Designing a minibinder for a bacterial response regulator domain

The target is a bacterial protein containing a response regulatory domain. Its site combines a helical surface, bearing both hydrophobic and charged side chains, with neighbouring loops.

Target sequence: MKTILVFDRYPNMLKAFDRFLSQEKYRVLTTNTLEEAFGIINVVRVDLMIMDTGKNSEELILKTEKIIREKNLTLPILLTATYNDTLTEKAARELGAAYIILKPFDPKDMKRVIRELIKKNNLN

Starting minibinder, 66 residues: MTEENLKLVKAYYLKNGPEQVSIDNDDNVEELRELYFGDLSDDEIRDAMEYVVFRIIGAILYKKYQ

Predicted structure:
């Protein structure tokens, strides 16, 4: 069973992801703090992280990538960004994010992307 | 889920406060059933709520903070 970690600032988004992904037979872990997300990554094998970009997205991504490197983990990161957010693809590329999806998103598209990222990770 | 049903769920979120309504809150689900969706199961109502969060309410909340 594959485990997905969701980091998002809004409890309702976390609850929607939890229900949606659990119905897809994933084990779902949710958090609204990066510190808790890092604690989870340290003790639980996570197959995909879905990560809300916010005001300090570059700092958050750099911290996450550093921990992944230090723990020698193979953890793809799916970033979610707002339509009006100027999240730079350069910062995401430098940090090795596996995919970026814009908010608002269609749950069917999110489901397809998640399956592809998890499938690709399994082959490696 | 029909476009009309999604409009009703969106209106419910906006009237009650998008951060105050939750898909795991049985009172919100039962109110939606009583107001609009007497024929729908809890799961069908929660599916509509989930879709509205991903497609509509999430965008509104994130714009407010961006």

All structures and binding effects here come from computation, not measurement. Every substitution is in the binder and is made on the best design so far.

What does Asp24→Tyr do, when this loop aspartate forms a salt bridge with the target's Lys15? Computed binding goes down. The tyrosine still lies against Lys15 and hydrogen bonds to the target's Asp18, but that apparently does not repay the lost charge pair.

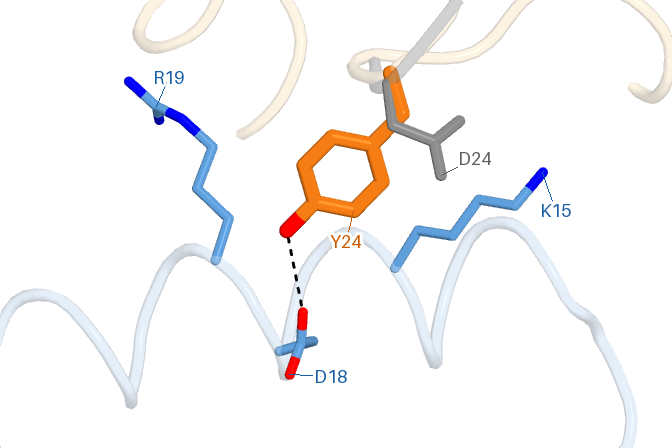
Asp24→Tyr, with the old side chain in gray, the new one in orange, and the target's Lys15, Asp18 and Arg19 in blue. In every panel, a dashed line is a polar contact in that particular model; the description keeps to bonds found in a majority of the models.

What about Arg46→Ala/Gln66→Ala, trimming a third-helix residue that rests on the target's Arg19 and a terminal one that rests on its Thr82? The pair is predicted to be harmful. Ala46 still meets Arg19, while Ala66 only grazes the target's Lys55. The binder's Asp43 loses its salt bridge to Arg19, and its Tyr62 leaves the target's Met13. These losses may matter, but neither substitution can be blamed alone.

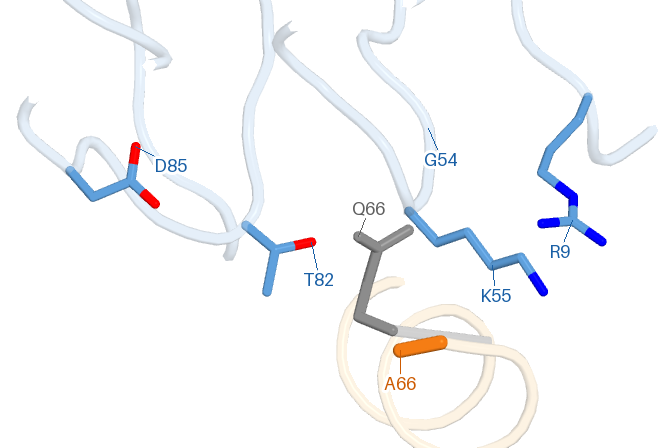
Gln66→Ala near the target's Lys55 and Thr82.

How does Ser22→Ala/Gln66→Ile fare, given that the loop serine hydrogen bonds to the target's Lys15 and the glutamine touches its Thr82? This design is expected to be a far weaker binder. It cannot be placed reliably on the target, so contacts offer no explanation.

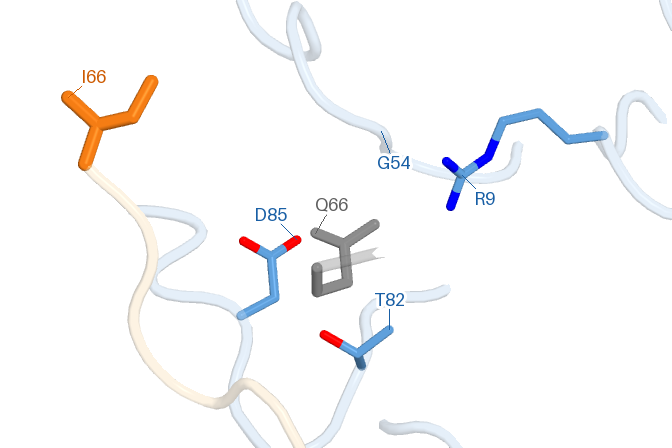
Gln66→Ile laid onto the earlier design's pose, near the target's Arg9 and Thr82.

In the third helix, Gly58 brushes the target's Met13 and Leu61 lies against its Tyr10. What follows from Gly58→Ser/Leu61→Asn? Computed binding goes up, and both substitutions are kept. Ser58 meets the target's Lys103, while Asn61 hardly reaches Tyr10. The binder's Phe54 gains a backbone-to-backbone hydrogen bond with the target's Phe105, although binder Tyr62 gives up its hydrogen bonds. The helix may be better seated, through either substitution or both.

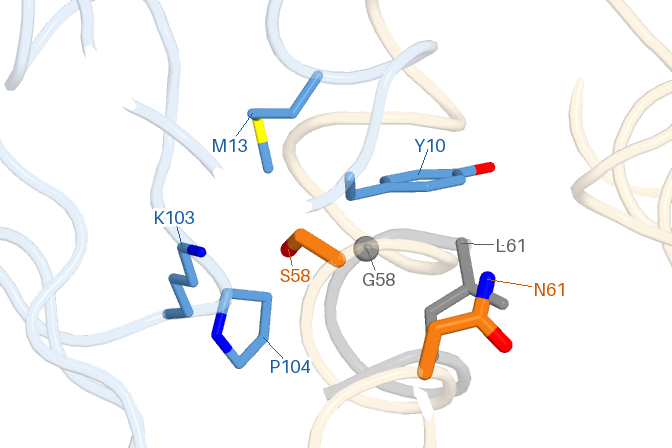
Gly58→Ser/Leu61→Asn with the target's Tyr10, Met13 and Lys103.

What happens with Arg46→Gln, which removes a positive charge lying against the target's Arg19? It is predicted to be very harmful, and no dependable binding position emerges. Removing a like charge might sound favorable, and the contacts do not explain the result.

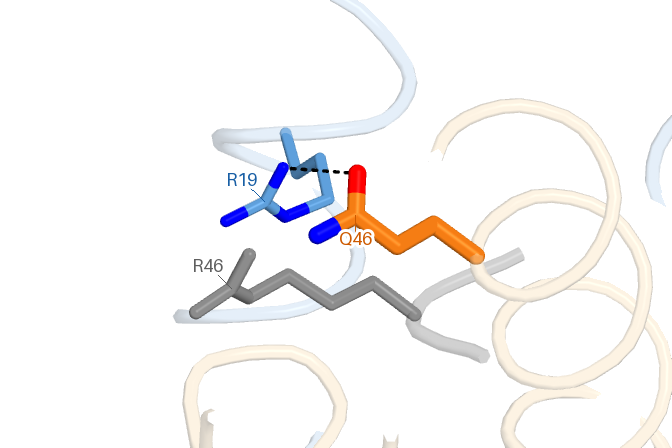
Arg46→Gln beside the target's Arg19.

In the binder's loop, Pro18 makes backbone hydrogen bonds to the target's Tyr10 and Asn12, and Ile23 touches its Ala16. What does Pro18→Ile/Ile23→Met bring? The pair is predicted to be helpful and is carried forward. Both positions keep those contacts, and the binder's Val53 now reaches Asn12, while its Ser22 loses a hydrogen bond to Asn12 and its Asp24 loses the salt bridge to target Lys15. A subtly better loop fit is possible, but the contacts show no clear cause.

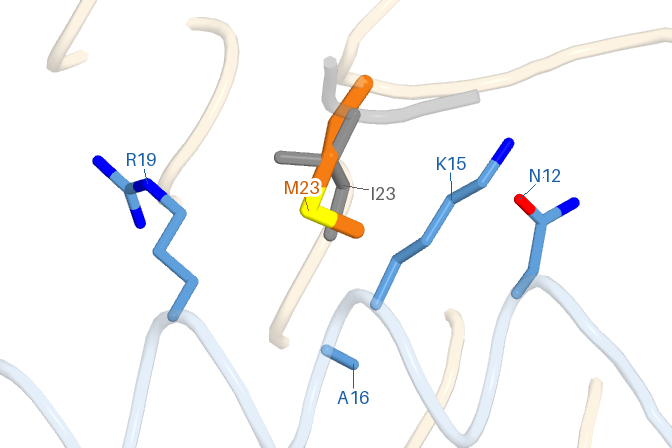
Ile23→Met with the target's Asn12, Lys15, Ala16 and Arg19.

Does Ile18→Val matter, where the bonds to the target's Tyr10 and Asn12 run through the backbone? It does, as computed binding falls. Valine keeps the same bonds, so the contacts leave the preference for isoleucine unexplained.

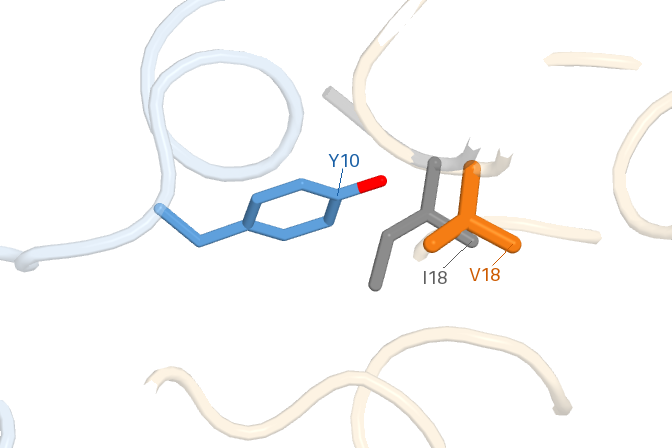
Ile18→Val beside the target's Tyr10.

What of Ser22→Asn/Arg46→Gln, with the serine hydrogen bonded to the target's Lys15 and the arginine now just skimming its Arg19? The result is expected to be a weaker binder. Asn22 touches Lys15 without the hydrogen bond, Gln46 stays marginal, and the binder's Asp24 regains its salt bridge. The lost bond may contribute, though Arg46→Gln is already unfavorable alone in an earlier design.

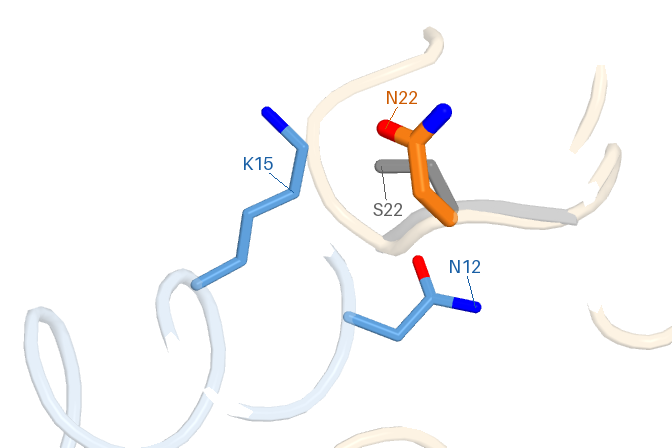
Ser22→Asn with the target's Asn12 and Lys15.

Glu50, in the third helix, forms a salt bridge with the target's Arg19 and lies over its Ala16 and Phe20. Which way does Glu50→Met go? Computed binding rises, making this the best design so far. Methionine nestles against all three residues. The binder's Asp47 gains a hydrogen bond to the target's Gln23, and its Phe54 reaches the target's Met110, while its Arg55 loosens. This largely hydrophobic patch probably suits a nonpolar side chain better than a carboxylate, which is costly to shield from water.

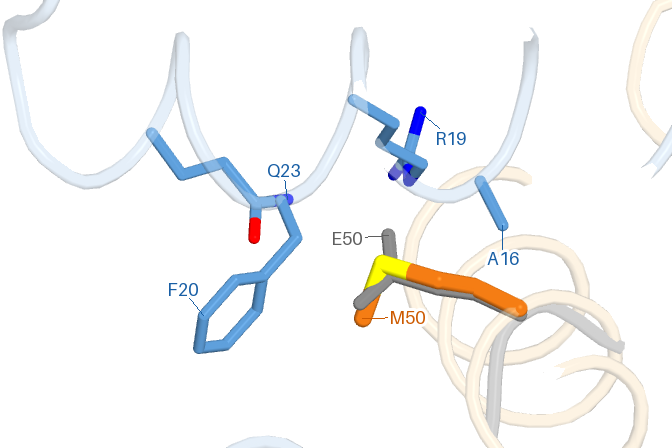
Glu50→Met with the target's Ala16, Arg19, Phe20 and Gln23.

With Asp24 now touching the target's Lys15 without a salt bridge, what does Asp24→Gln do? Computed binding drops sharply, and the binder's placement becomes uncertain. Both tyrosine and glutamine remove the negative charge here, suggesting that it matters near Lys15 even without a close pairing.

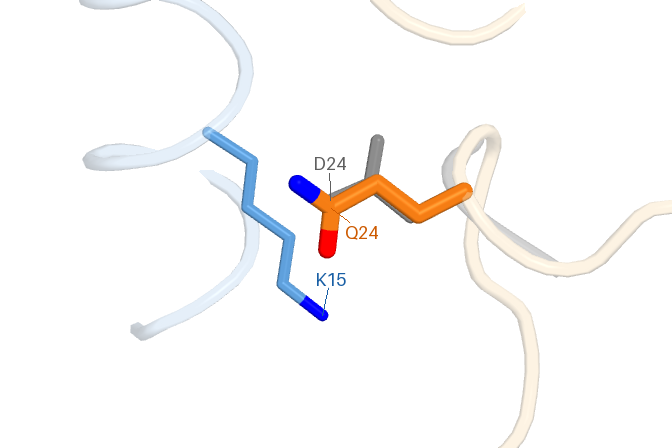
Asp24→Gln laid onto the earlier design's pose, beside the target's Lys15.

How about Ala59→Ile, enlarging a third-helix residue that sits against the target's Pro104? The substitution is predicted to be harmful. Isoleucine loses Pro104 and only brushes the target's Lys103, and the binder's Ser58 comes away from the target's Met13. The branched side chain probably needs more room than this spot offers.

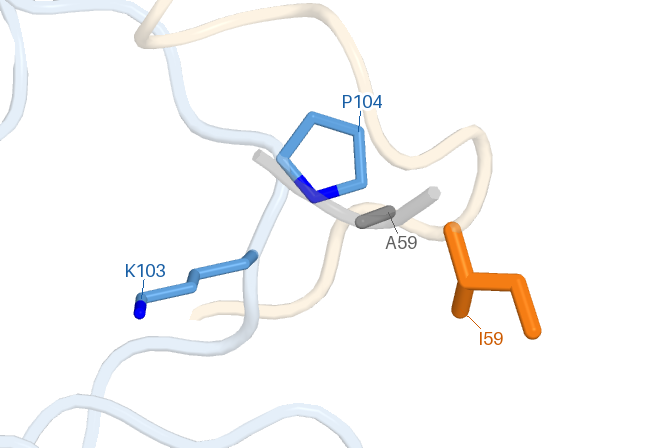
Ala59→Ile, with the old binder laid onto the new pose, near the target's Lys103 and Pro104.

Tyr65, at the end of the third helix, has no consistent contact with the target. What comes of Tyr65→Trp? It is predicted to be harmless but brings no gain, so tyrosine stays. Tryptophan leans on the target's Tyr10, a peripheral contact that seems to add little.

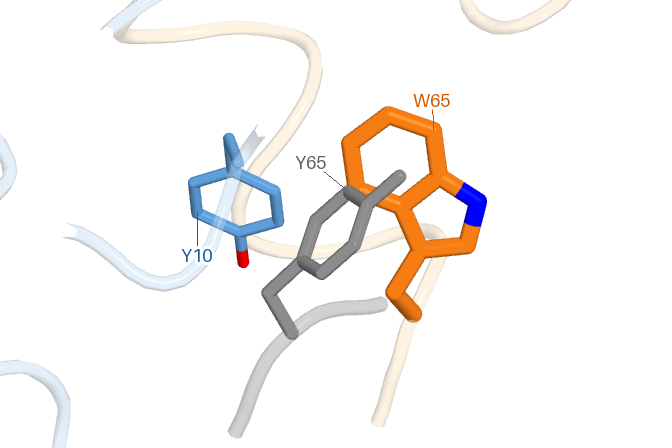
Tyr65→Trp, with the old binder laid onto the new pose, beside the target's Tyr10.

And Ser22→Asp, at the loop serine that hydrogen bonds to the target's Lys15? This design is expected to be a stronger binder, and the substitution is kept. Aspartate lies against Lys15 and forms a salt bridge with it. The target's Asn12 gains a hydrogen bond with binder Asn61 and loses one with the backbone of binder Val21. Charge pairing is the likely benefit, something neither alanine nor asparagine can supply.

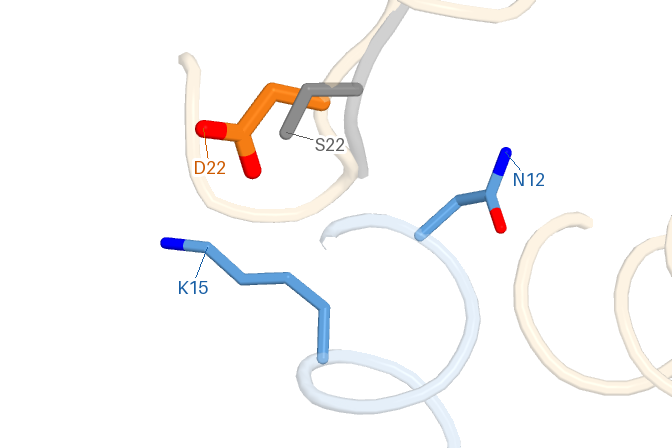
Ser22→Asp with the target's Asn12 and Lys15.

What does Gln66→Trp change, now that the terminal glutamine has a backbone hydrogen bond with the target's Lys55? Computed binding stays about level, and glutamine remains. Tryptophan makes only glancing contact with the target's Lys55 and Tyr83, so the bond it replaces may be worth little.

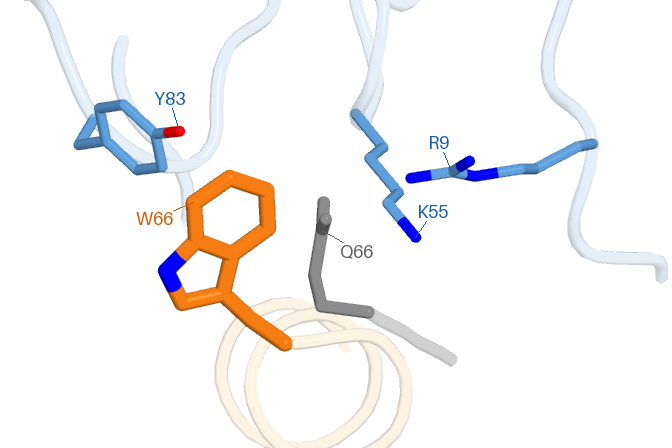
Gln66→Trp near the target's Arg9, Lys55 and Tyr83.

Arg55, in the third helix, lightly touches the target's loop from Pro104 to Pro107. What is the effect of Arg55→Ser? Computed binding goes down. Serine skims only Pro104 and Phe105, binder Phe54 loses the target's Met110, and binder Asn61 loses its bond to the target's Asn12. The long arginine may help position the helix.

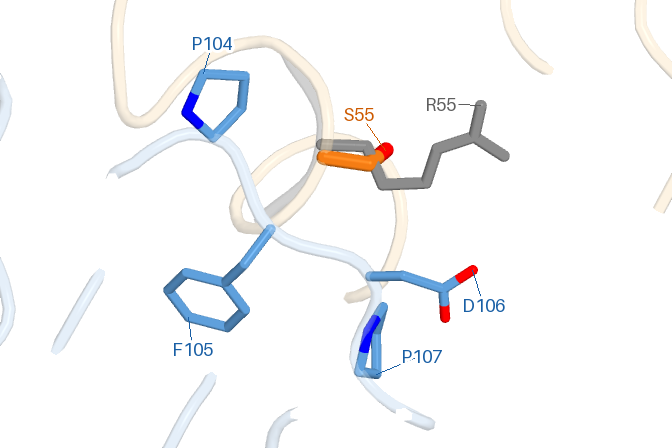
Arg55→Ser with the target's Pro104, Phe105, Asp106 and Pro107.

Where does Tyr62→Lys lead, when this third-helix ring rests on the target's Thr82 and Tyr83? It is predicted to be harmful. Lysine keeps only Thr82, and the binder's Phe54 parts from the target's Met110. A broad ring probably covers this loop surface better than a slender, charged chain.

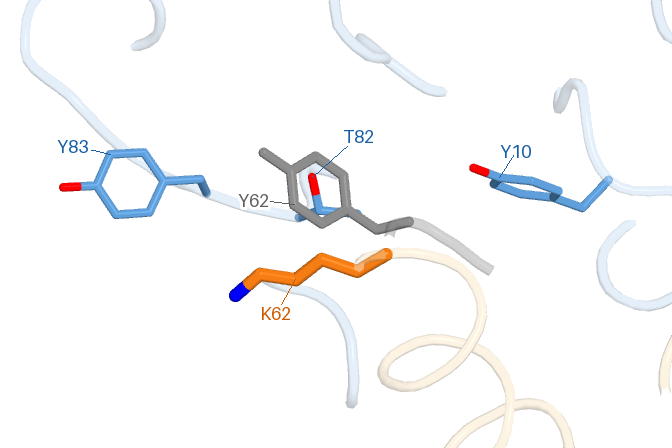
Tyr62→Lys with the target's Tyr10, Thr82 and Tyr83.

The best design overall carries Pro18→Ile/Ser22→Asp/Ile23→Met/Glu50→Met/Gly58→Ser/Leu61→Asn. It is expected to be a far stronger binder than the start, and its interface is modelled with confidence.

Final sequence: MTEENLKLVKAYYLKNGIEQVDMDNDDNVEELRELYFGDLSDDEIRDAMMYVVFRIISAINYKKYQ

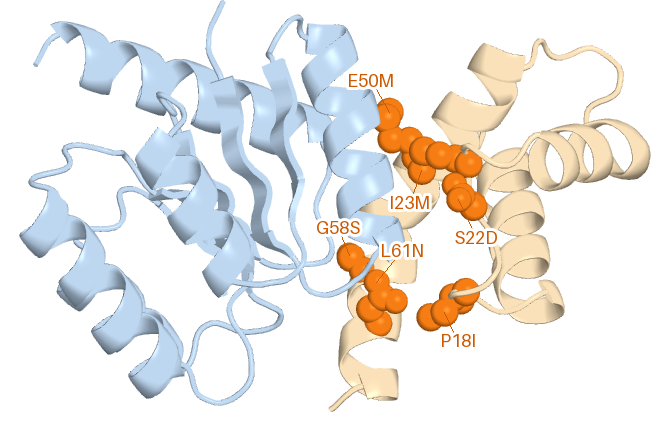
The final complex, with the target in pale blue, the binder in pale orange, and side chains that differ from the start as orange spheres.

What, then, does this target want? The predictions favor a hydrophobic centre on the binder's third helix. Met50 covers the target's Ala16, Arg19 and Phe20, while binder Phe54, never itself varied, sits among the target's Met13, Phe17, Phe20, Phe105 and Met110. Further along the binder, they favor a long arginine at 55, a small alanine at 59 and an aromatic ring at 62. Ser58 with Asn61, and Ile18 with Met23, are favored as pairs.

Around that centre, the predictions favor negative charge, with binder Asp22 and Asp24 facing the target's Lys15. The untested Asp43 and Asp47 likewise pair with the target's Arg19. The changes to avoid are neutralizing position 24, adding bulk at 59, shortening Ile18 or Arg55, putting lysine at 62, and replacing Arg46, despite its like-charged neighbour. Tryptophan at 65 or 66 brings no predicted gain.